# Shaping an antibody against a ThiS family protein

The target is a ThiS family protein from *Ruegeria arenilitoris*. The site lies mostly on its strands, with parts of nearby loops and a helix, and mixes hydrophobic side chains with charged ones.

Target sequence: MVEVHLWSGLRSLTGGREVVEIQAETTGELLRELVRLHPQLQAPIDAGVSVAVNGRIIAAGLSEPIPEGAEVYLMQRLRGG

The binder is an antibody Fv, numbered sequentially along each chain.

Starting heavy and light chains: VH: QVQLVQSGAEVKKPGSSVKVSCKASGGTFSINHLSWVRQAPGQGLEWMGWIIAMIDSENYAQKFQGRVIITADESSNTAYMELNSLKSEDTAVYYCAKSGYRPKSGGRSYSIKALGIWGQGTMVTVSS VL: DIVLTQTPLSLPVSLGDQASISCRSSQSHVDSSGNDLLHWYLQKPGQSPKLLIYKASNRFSGVPDRFSGSGSGTDFTLKISRVEAEDLGVYFCSQSDKNRRVTFGAGTKLELK

Predicted complex (target, then binder):
Amino acid sequence: MVEVHLWSGLRSLTGGREVVEIQAETTGELLRELVRLHPQLQAPIDAGVSVAVNGRIIAAGLSEPIPEGAEVYLMQRLRGG
Amino acid sequence: QVQLVQSGAEVKKPGSSVKVSCKASGGTFSINHLSWVRQAPGQGLEWMGWIIAMIDSENYAQKFQGRVIITADESSNTAYMELNSLKSEDTAVYYCAKSGYRPKSGGRSYSIKALGIWGQGTMVTVSS
Amino acid sequence: DIVLTQTPLSLPVSLGDQASISCRSSQSHVDSSGNDLLHWYLQKPGQSPKLLIYKASNRFSGVPDRFSGSGSGTDFTLKISRVEAEDLGVYFCSQSDKNRRVTFGAGTKLELK
């Protein structure tokens, strides 16, 4: 299980959850599981996201490993930076 | 290591607003939660809210919802807490505090999910 | 909403005594790994609070081994095996929920008899 922290604009799409718990071993699995559990996240994820895993920003890639118990932060790619 | 330095003491009139700054130095500012906590004279600690600057995520304690605004400027490594419609009971020391982290073998770190780094505090006095 | 009840609110001691402070939470909160999100802070007079124990039993960096935390679920204890002068001050327990909203206990003042 990992904790995924969502930006404020996503809370209405997860029933008010700011942190969601996901079982995933890679960034690709994480995004797929996020949408499986919270289907309304599909549109924001399709618009472009990056992830930060335990303080390391992963600019791209769907096969990057996620350690067990990691803290993951979902970032809006369109923010620029 | 990360240090948090806050702006100086302020004296305010009831009905006005205060904006306290919290500048981080010596490390990564924005990756995890930065909280604001206040303490009235002779009283305990009261959590006001947090921000995760990197993802523009904020959360406020119910007591302060609608009166507190927590923001950050990543370019200056500074967080802000603005408290509006001040009353005499808002007289307190206001602290910023950051979630701590624990280094792990292999150069990675993870959040300890507790407030490991605290600013020096900013006294805000509300009196007529 | 979390309610934390600390006992005692005042704890007079002599230097060298063992001290024990209780924190009871109205709710159990754990992280995704099952760790209790219950922490202990010390605030010395005129200073900012400092973290002592995180996740119930883990000493933070630089904290002497005379401090220990124990408990799980809703009942937690902080112990100081031999009180030193630098340990005097107010001890707060704290708990966060799954959204990382934070609650503090009312505090326990550790003071000389």

Nothing here is measured in a lab: the structures are predictions, and every outcome is a computed assessment of the interface. Each design adds mutations to the best one so far, the incumbent, and is compared with it.

## 1. Heavy-chain Met54

Heavy-chain Met54→Ala, in CDR-H2, ranks lower than the starting design. The methionine lies against the target's Ala52, Ile57, Tyr73 and Met75, and its backbone hydrogen-bonds to target Arg79. With alanine, the antibody cannot be placed reliably. In this starting context, the loop may depend on the long side chain's reach.

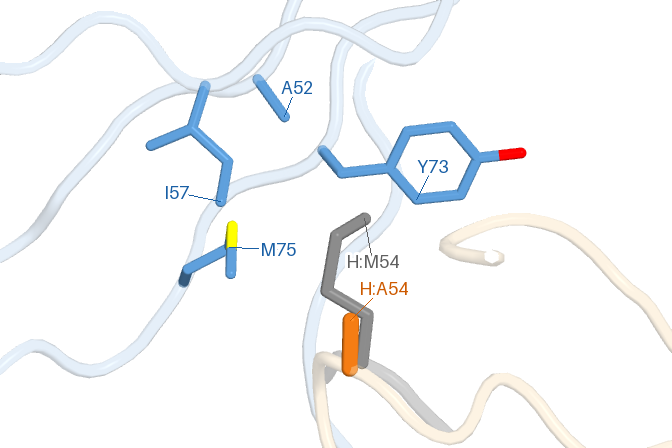
Heavy-chain Met54→Ala near target Ala52, Ile57, Tyr73 and Met75, with the old side chain gray, the new one orange and target residues blue. The close-ups each come from a single predicted structure, whose polar contacts are dashed; some don't hold up in repeat predictions, and the text doesn't count them.

## 2. Heavy-chain Ile55, Arg108, Ser109 and Ser111

Heavy-chain Ile55→Val, Arg108→Tyr, Ser109→Gln and Ser111→Ala together score below the incumbent. Ile55 covers the target's His5, Trp7, Tyr73 and Met75, a patch that the shorter valine might fill less well. Removing Arg108 should relieve repulsion from target Arg56, but no dependable complex emerges to separate these effects.

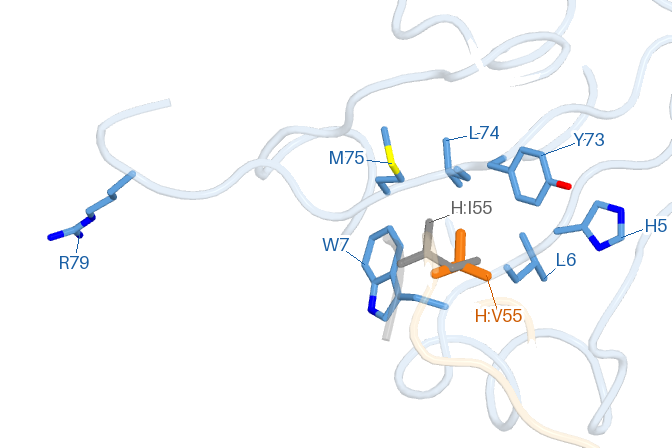
Heavy-chain Ile55→Val beside target His5, Trp7, Tyr73 and Met75.

## 3. Heavy-chain Asp56

Heavy-chain Asp56→Gln leaves the ranking about where it was, and the incumbent stays. The aspartate's backbone hydrogen-bonds to target Ser8, whereas glutamine only grazes target Trp7 and Ser8. Heavy-chain Met54 and Asn59 also give up some packing. These contacts apparently matter little here.

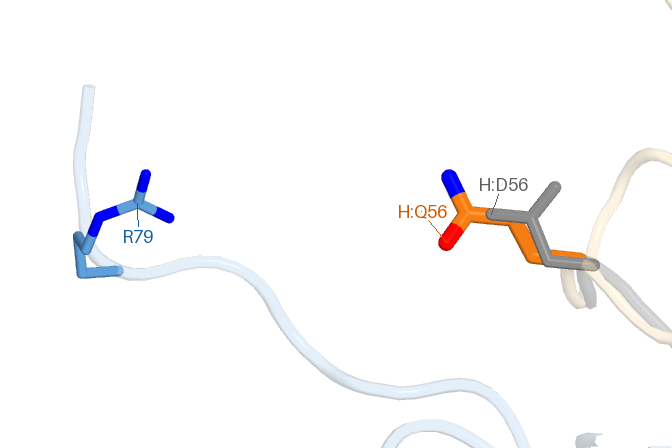
Heavy-chain Asp56→Gln, shown with target Arg79.

## 4. Heavy-chain Met54, Arg108 and Tyr110; light-chain Ser32

Combining heavy-chain Met54→Phe, Arg108→Trp and Tyr110→Gln with light-chain Ser32→His makes the modelled interaction weaker. Rigid rings replace both the flexible methionine and a small serine that sits against the target's Met1, Glu3 and Glu21. Crowding is plausible, but the predicted placement is too uncertain to show it.

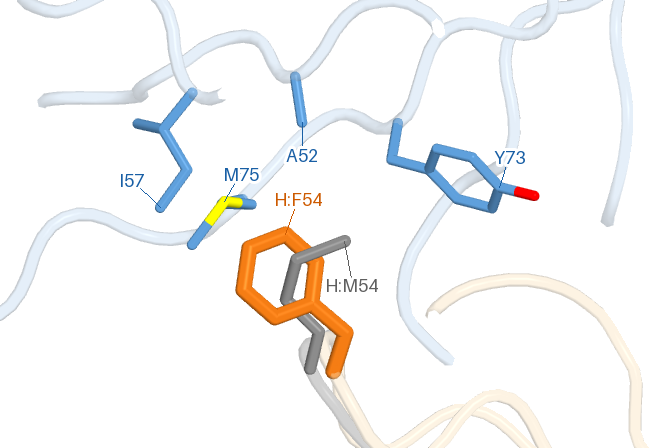
Heavy-chain Met54→Phe near target Ala52, Ile57, Tyr73 and Met75.

## 5. Heavy-chain Ile55 and Tyr110; light-chain Asn99 and Arg100

With heavy-chain Ile55→Leu and Tyr110→His plus light-chain Asn99→His and Arg100→Tyr, the modelled interaction gets stronger. This design becomes the incumbent.

Leu55 keeps contact with the target's His5, Trp7 and Met75, drops Tyr73 and adds a backbone-to-backbone hydrogen bond with Ser8. Leucine branches farther from the backbone than isoleucine, which may let the loop settle differently. Heavy-chain His110, like the tyrosine before it, only brushes target Asn54.

In CDR-L3, His99 still hydrogen-bonds to target Glu18 but shifts its packing from there to Val19. Light-chain Tyr100 trades arginine's salt bridge with target Glu71 for a hydrogen bond and packing.

Elsewhere, heavy-chain Asn32 and His33 meet target Tyr73, with His33 forming a hydrogen bond, while heavy-chain Met54 lets go of target Ala52, Ile57 and Arg79. No single mutation can take the credit.

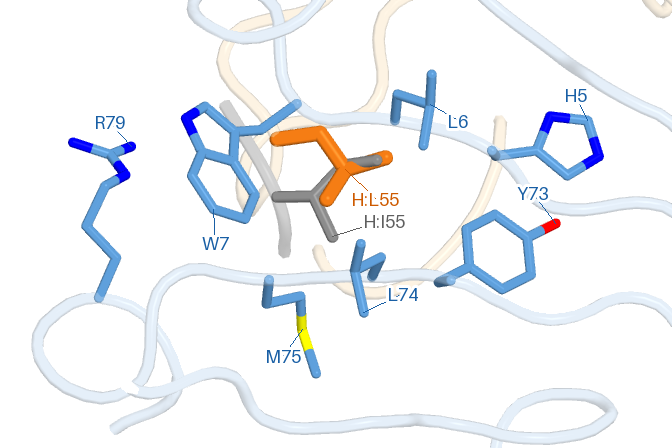
Heavy-chain Ile55→Leu among target His5, Leu6, Trp7, Tyr73 and Met75.

## 6. Heavy-chain Leu55 and Glu58; light-chain Lys98 and His99

Heavy-chain Leu55→Met and Glu58→Phe, joined by light-chain Lys98→Arg and His99→Met, rank lower. Met55 still covers the hydrophobic patch but loses target His5 and the backbone bond to Ser8. Phe58 finds no lasting partner. Light-chain Arg98 preserves the salt bridge to target Glu21, while Met99 gives up the hydrogen bond to target Glu18.

Heavy-chain Asp56 and Ser57 also lose their bonds to target Ser8 and Arg11. The combined loss of polar contacts may outweigh the packing gained elsewhere.

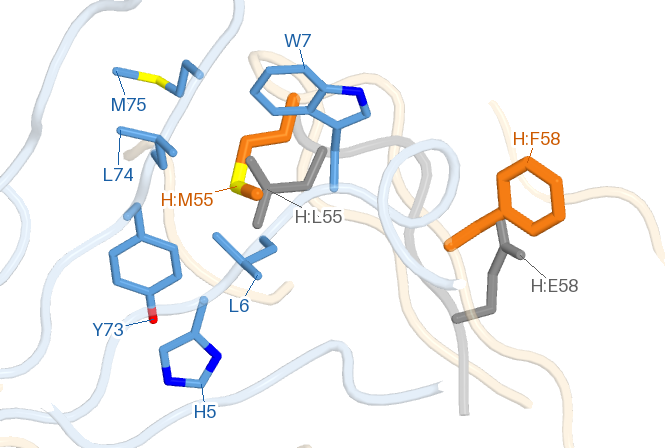
Heavy-chain Leu55→Met and Glu58→Phe, shown with target His5, Leu6, Trp7, Tyr73 and Met75.

## 7. Heavy-chain Asn32

Heavy-chain Asn32→Leu, in CDR-H1, scores far below the incumbent. Asparagine rests against target Tyr73, which might seem a natural partner for leucine, yet the prediction no longer settles on a convincing arrangement. The loop may need asparagine's polarity or shape; the contact alone does not explain the drop.

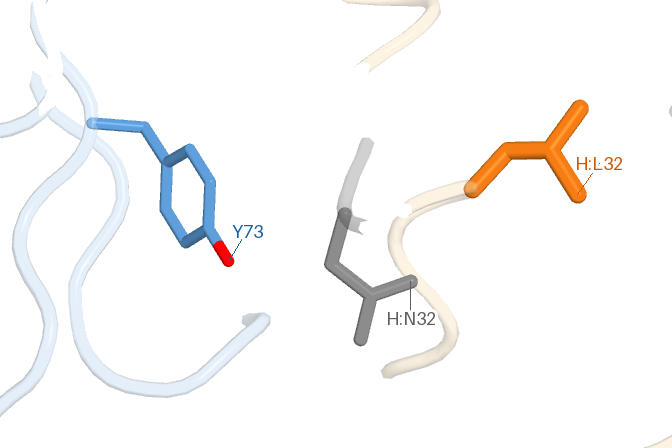
Heavy-chain Asn32→Leu next to target Tyr73.

## 8. Light-chain Tyr100

Light-chain Tyr100→His ranks about level with the incumbent, which is retained. Histidine keeps the hydrogen bond to target Glu71 but not the packing, and heavy-chain Asn32 slips off target Tyr73. A polar ring that can donate to the glutamate seems sufficient.

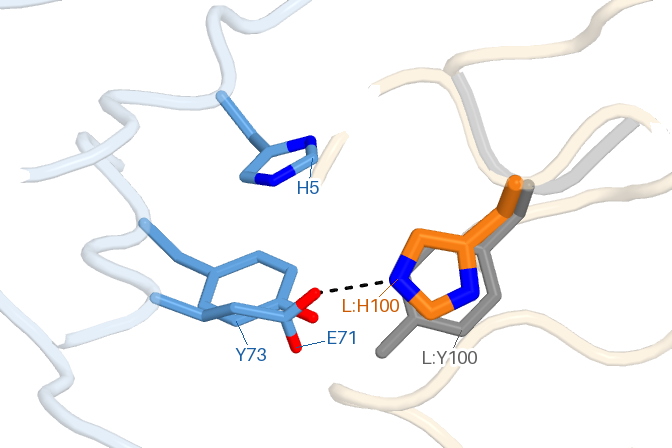
Light-chain Tyr100→His with target His5, Glu71 and Tyr73.

## 9. Heavy-chain Ile52

Heavy-chain Ile52→Val makes the modelled interaction much stronger and is carried forward. Both side chains touch target Tyr73, so the visible differences lie elsewhere. Heavy-chain Leu55 now reaches target Leu6, heavy-chain Tyr101 meets target Glu71, and heavy-chain Asn32 leaves target Tyr73. Removing a single methyl group may let the surrounding loops seat more closely.

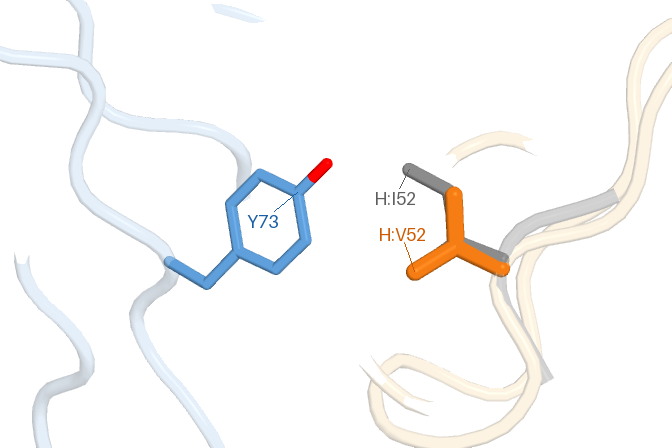
Heavy-chain Ile52→Val against target Tyr73.

## 10. Heavy-chain Lys113

Heavy-chain Lys113→Arg, in CDR-H3, ranks far lower. Lysine forms salt bridges with both Glu3 and Glu71 of the target, whereas arginine holds only Glu3 here. Light-chain His99 also loses target Val19, and new contacts from heavy-chain Ile31 and light-chain Tyr100 do not compensate. The charge is unchanged, so arginine's broader tip may fit this spot poorly.

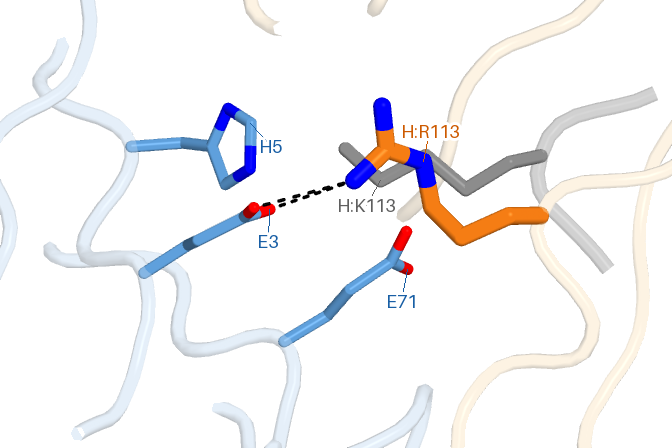
Heavy-chain Lys113→Arg near target Glu3, His5 and Glu71.

## 11. Heavy-chain Met54

Heavy-chain Met54→Ala, now in a different background, scores above the incumbent and replaces it. By this stage methionine touches only target Met75, and alanine keeps that contact.

The same mutation ranked lower in design 1, when methionine had a wider footprint. With that role gone, a long, flexible side chain probably costs more to accommodate than it contributes. A mutation's effect can reverse as its neighbours change.

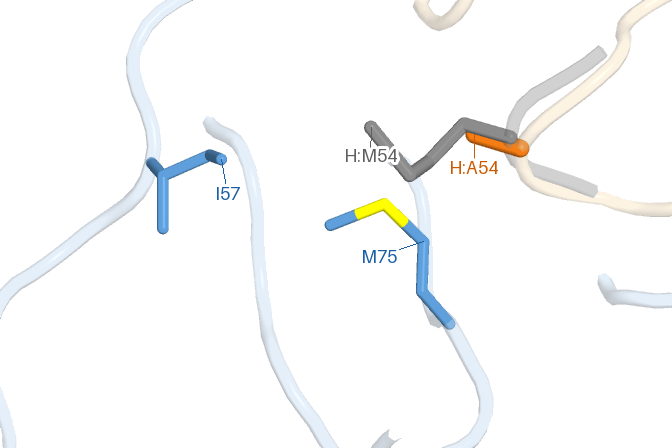
Heavy-chain Met54→Ala beside target Ile57 and Met75.

## 12. Heavy-chain Leu55, Ser57, Tyr101 and Ser111

The modelled interaction gets much weaker with heavy-chain Leu55→Ile, Ser57→Gly, Tyr101→Gly and Ser111→Arg. In the incumbent, Ser57 hydrogen-bonds to target Arg11, while Tyr101 and Ser111 both bond to target Glu71. The glycines remove useful side chains and may loosen the loops, and arginine adds bulk. No trustworthy structure results, so the blame cannot be divided.

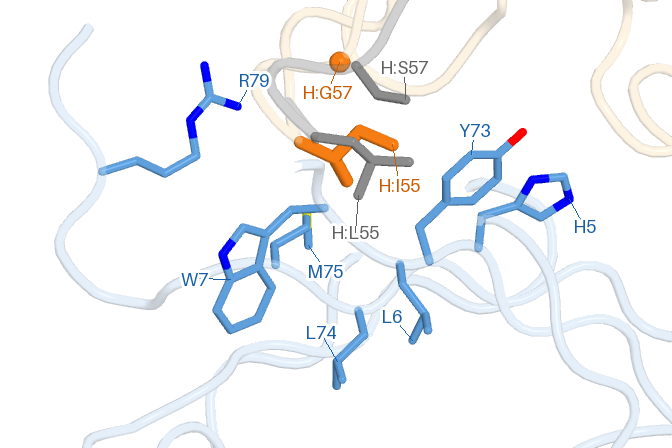
Heavy-chain Leu55→Ile and Ser57→Gly, shown with target His5, Leu6, Trp7, Tyr73 and Met75.

## 13. Heavy-chain Leu55, Asp56, Asn59 and Tyr101

A design carrying heavy-chain Leu55→Arg, Asp56→Ser, Asn59→His and Tyr101→Gln falls far below the incumbent. Arginine introduces a charge where leucine covers the target's His5, Leu6, Trp7, Tyr73 and Met75. Glutamine removes the ring lying against target Asn54, Gly55 and Glu71. Either could hurt, though the complex is too poorly defined to tell.

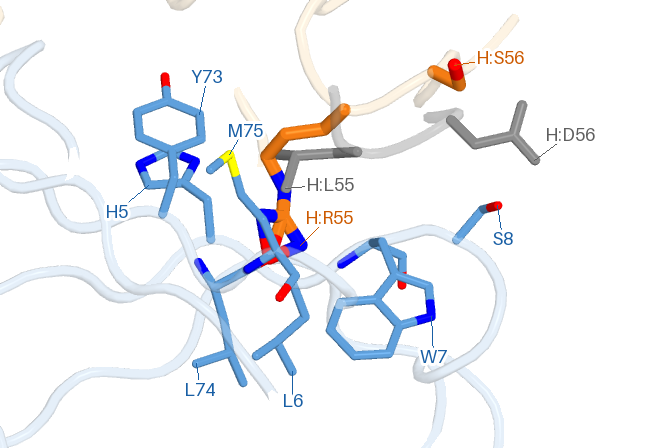
Heavy-chain Leu55→Arg and Asp56→Ser near target His5, Trp7, Ser8, Tyr73 and Met75.

## 14. Light-chain Ser33

Light-chain Ser33→Gly, in CDR-L1, scores about the same and is not kept. Serine only skims the target's Glu68 and Gly69, and glycine makes no consistent contact. There seems to be little to lose at this edge.

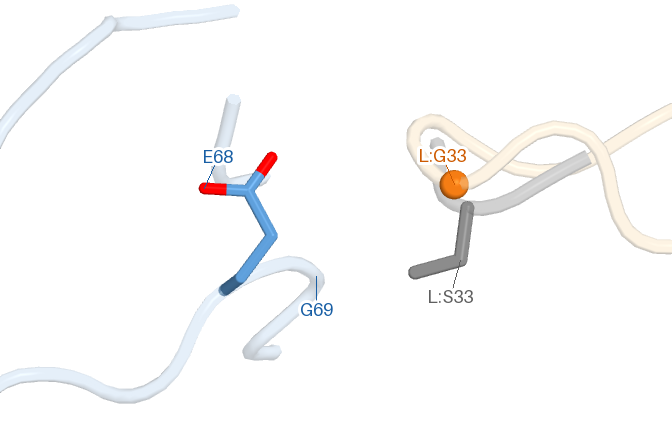
Light-chain Ser33→Gly near target Glu68 and Gly69.

## 15. Heavy-chain Ile31 and Ala54; light-chain Tyr100 and Arg101

Heavy-chain Ile31→Leu and Ala54→Pro with light-chain Tyr100→Asp and Arg101→Tyr rank much lower. Aspartate puts a negative charge where tyrosine hydrogen-bonds to target Glu71, and proline constrains the CDR-H2 backbone beside target Met75. Repulsion and loop distortion are reasonable suspects, but neither can be confirmed without a reliable placement.

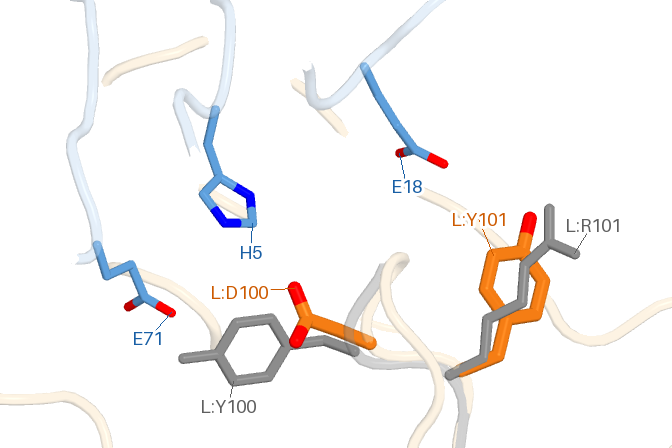
Light-chain Tyr100→Asp and Arg101→Tyr laid onto the earlier design's pose, with target His5, Glu18 and Glu71.

## 16. Light-chain Ser33

Light-chain Ser33→Asn leaves the modelled interaction essentially unchanged, so serine stays. Asparagine makes the same glancing contact with target Glu68 and Gly69. Together with design 14, this suggests the position tolerates small or polar residues.

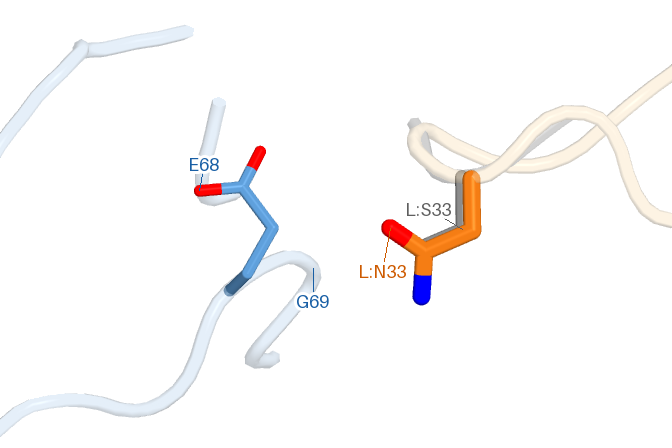
Light-chain Ser33→Asn near target Glu68 and Gly69.

## 17. Heavy-chain Lys113

Heavy-chain Lys113→Arg, tried on the current incumbent, ranks lower. This time arginine bridges both target Glu3 and Glu71, so the missing salt bridge in design 10 cannot be the whole explanation. Instead, heavy-chain His33 loses target His5, heavy-chain Ser111 loses its hydrogen bond to target Glu71, and light-chain Ser32 loses target Met1. Both results suggest that the larger group unsettles its neighbours.

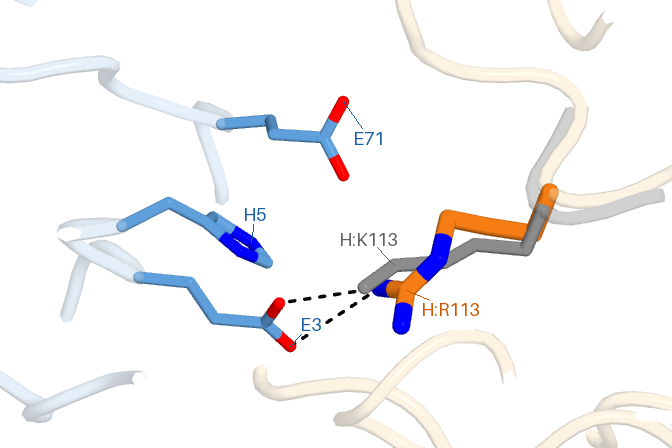
Heavy-chain Lys113→Arg with target Glu3, His5 and Glu71.

## 18. Heavy-chain Ser109 and Lys113; light-chain Ser32 and Ser33

Heavy-chain Ser109→Gln and Lys113→Arg, alongside light-chain Ser32→Tyr and Ser33→Ala, score well below the incumbent. Gln109 retains the backbone bond to target Asn54, Arg113 retains both salt bridges, and Ala33 has no stable contact.

Light-chain Tyr32 trades target Met1 for Glu3, Val19 and Glu21, while light-chain Lys98 loses its salt bridge to that same Glu21. The ring may be displacing the lysine, though Arg113 is already a liability on its own.

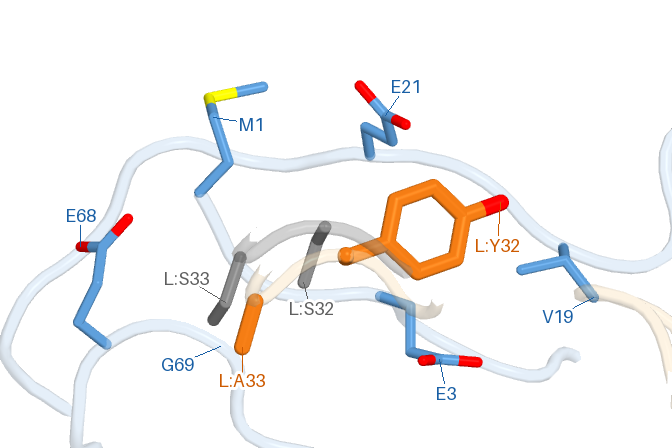
Light-chain Ser32→Tyr and Ser33→Ala near target Met1, Glu3, Val19, Glu21, Glu68 and Gly69.

## The best design and what the target wants

Design 11 is the overall best, ranking far above the start with a confidently predicted interface. It carries heavy-chain Ile52→Val, Met54→Ala, Ile55→Leu and Tyr110→His, plus light-chain Asn99→His and Arg100→Tyr.

Final heavy and light chains: VH: QVQLVQSGAEVKKPGSSVKVSCKASGGTFSINHLSWVRQAPGQGLEWMGWIVAALDSENYAQKFQGRVIITADESSNTAYMELNSLKSEDTAVYYCAKSGYRPKSGGRSHSIKALGIWGQGTMVTVSS VL: DIVLTQTPLSLPVSLGDQASISCRSSQSHVDSSGNDLLHWYLQKPGQSPKLLIYKASNRFSGVPDRFSGSGSGTDFTLKISRVEAEDLGVYFCSQSDKHYRVTFGAGTKLELK

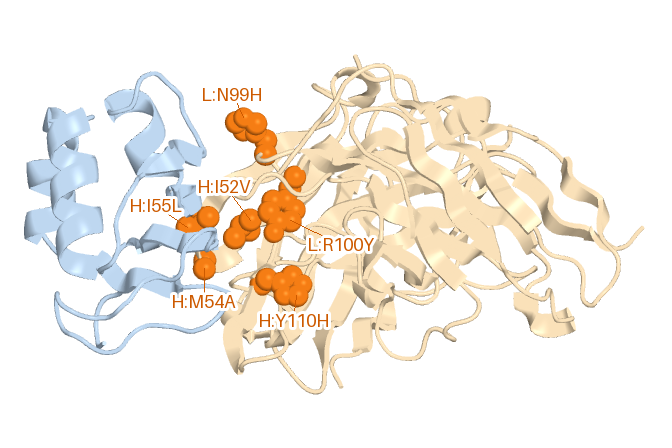
The final complex, with the target pale blue, the binder pale orange and side chains that differ from the start as orange spheres.

On the target's hydrophobic patch around Trp7, Tyr73 and Met75, the predictions favor a compact CDR-H2. Heavy-chain Leu55 covers the patch, flanked by Val52 and, once the loop has settled, Ala54. Heavy-chain residues 55 to 59 also supply hydrogen bonds to target Ser8, Arg11 and Glu18, while heavy-chain His33 bonds to target Tyr73.

Around the target's glutamates, they favor well-fitted positive charges and hydrogen-bond donors. Heavy-chain Lys113 spans target Glu3 and Glu71, light-chain Lys98 pairs with target Glu21, and light-chain His99 bonds to target Glu18. Heavy-chain Tyr101 and Ser111 join light-chain Tyr100 around target Glu71, with histidine an acceptable substitute for that last ring. Light-chain position 33 offers little leverage.

The clearest things to avoid are arginine at heavy-chain 113 and leucine at heavy-chain 32. Evidence from combined mutations, which is less certain, also argues against a charge at heavy-chain 55, losing the ring at heavy-chain 101, an acid at light-chain 100 and bulk at light-chain 32.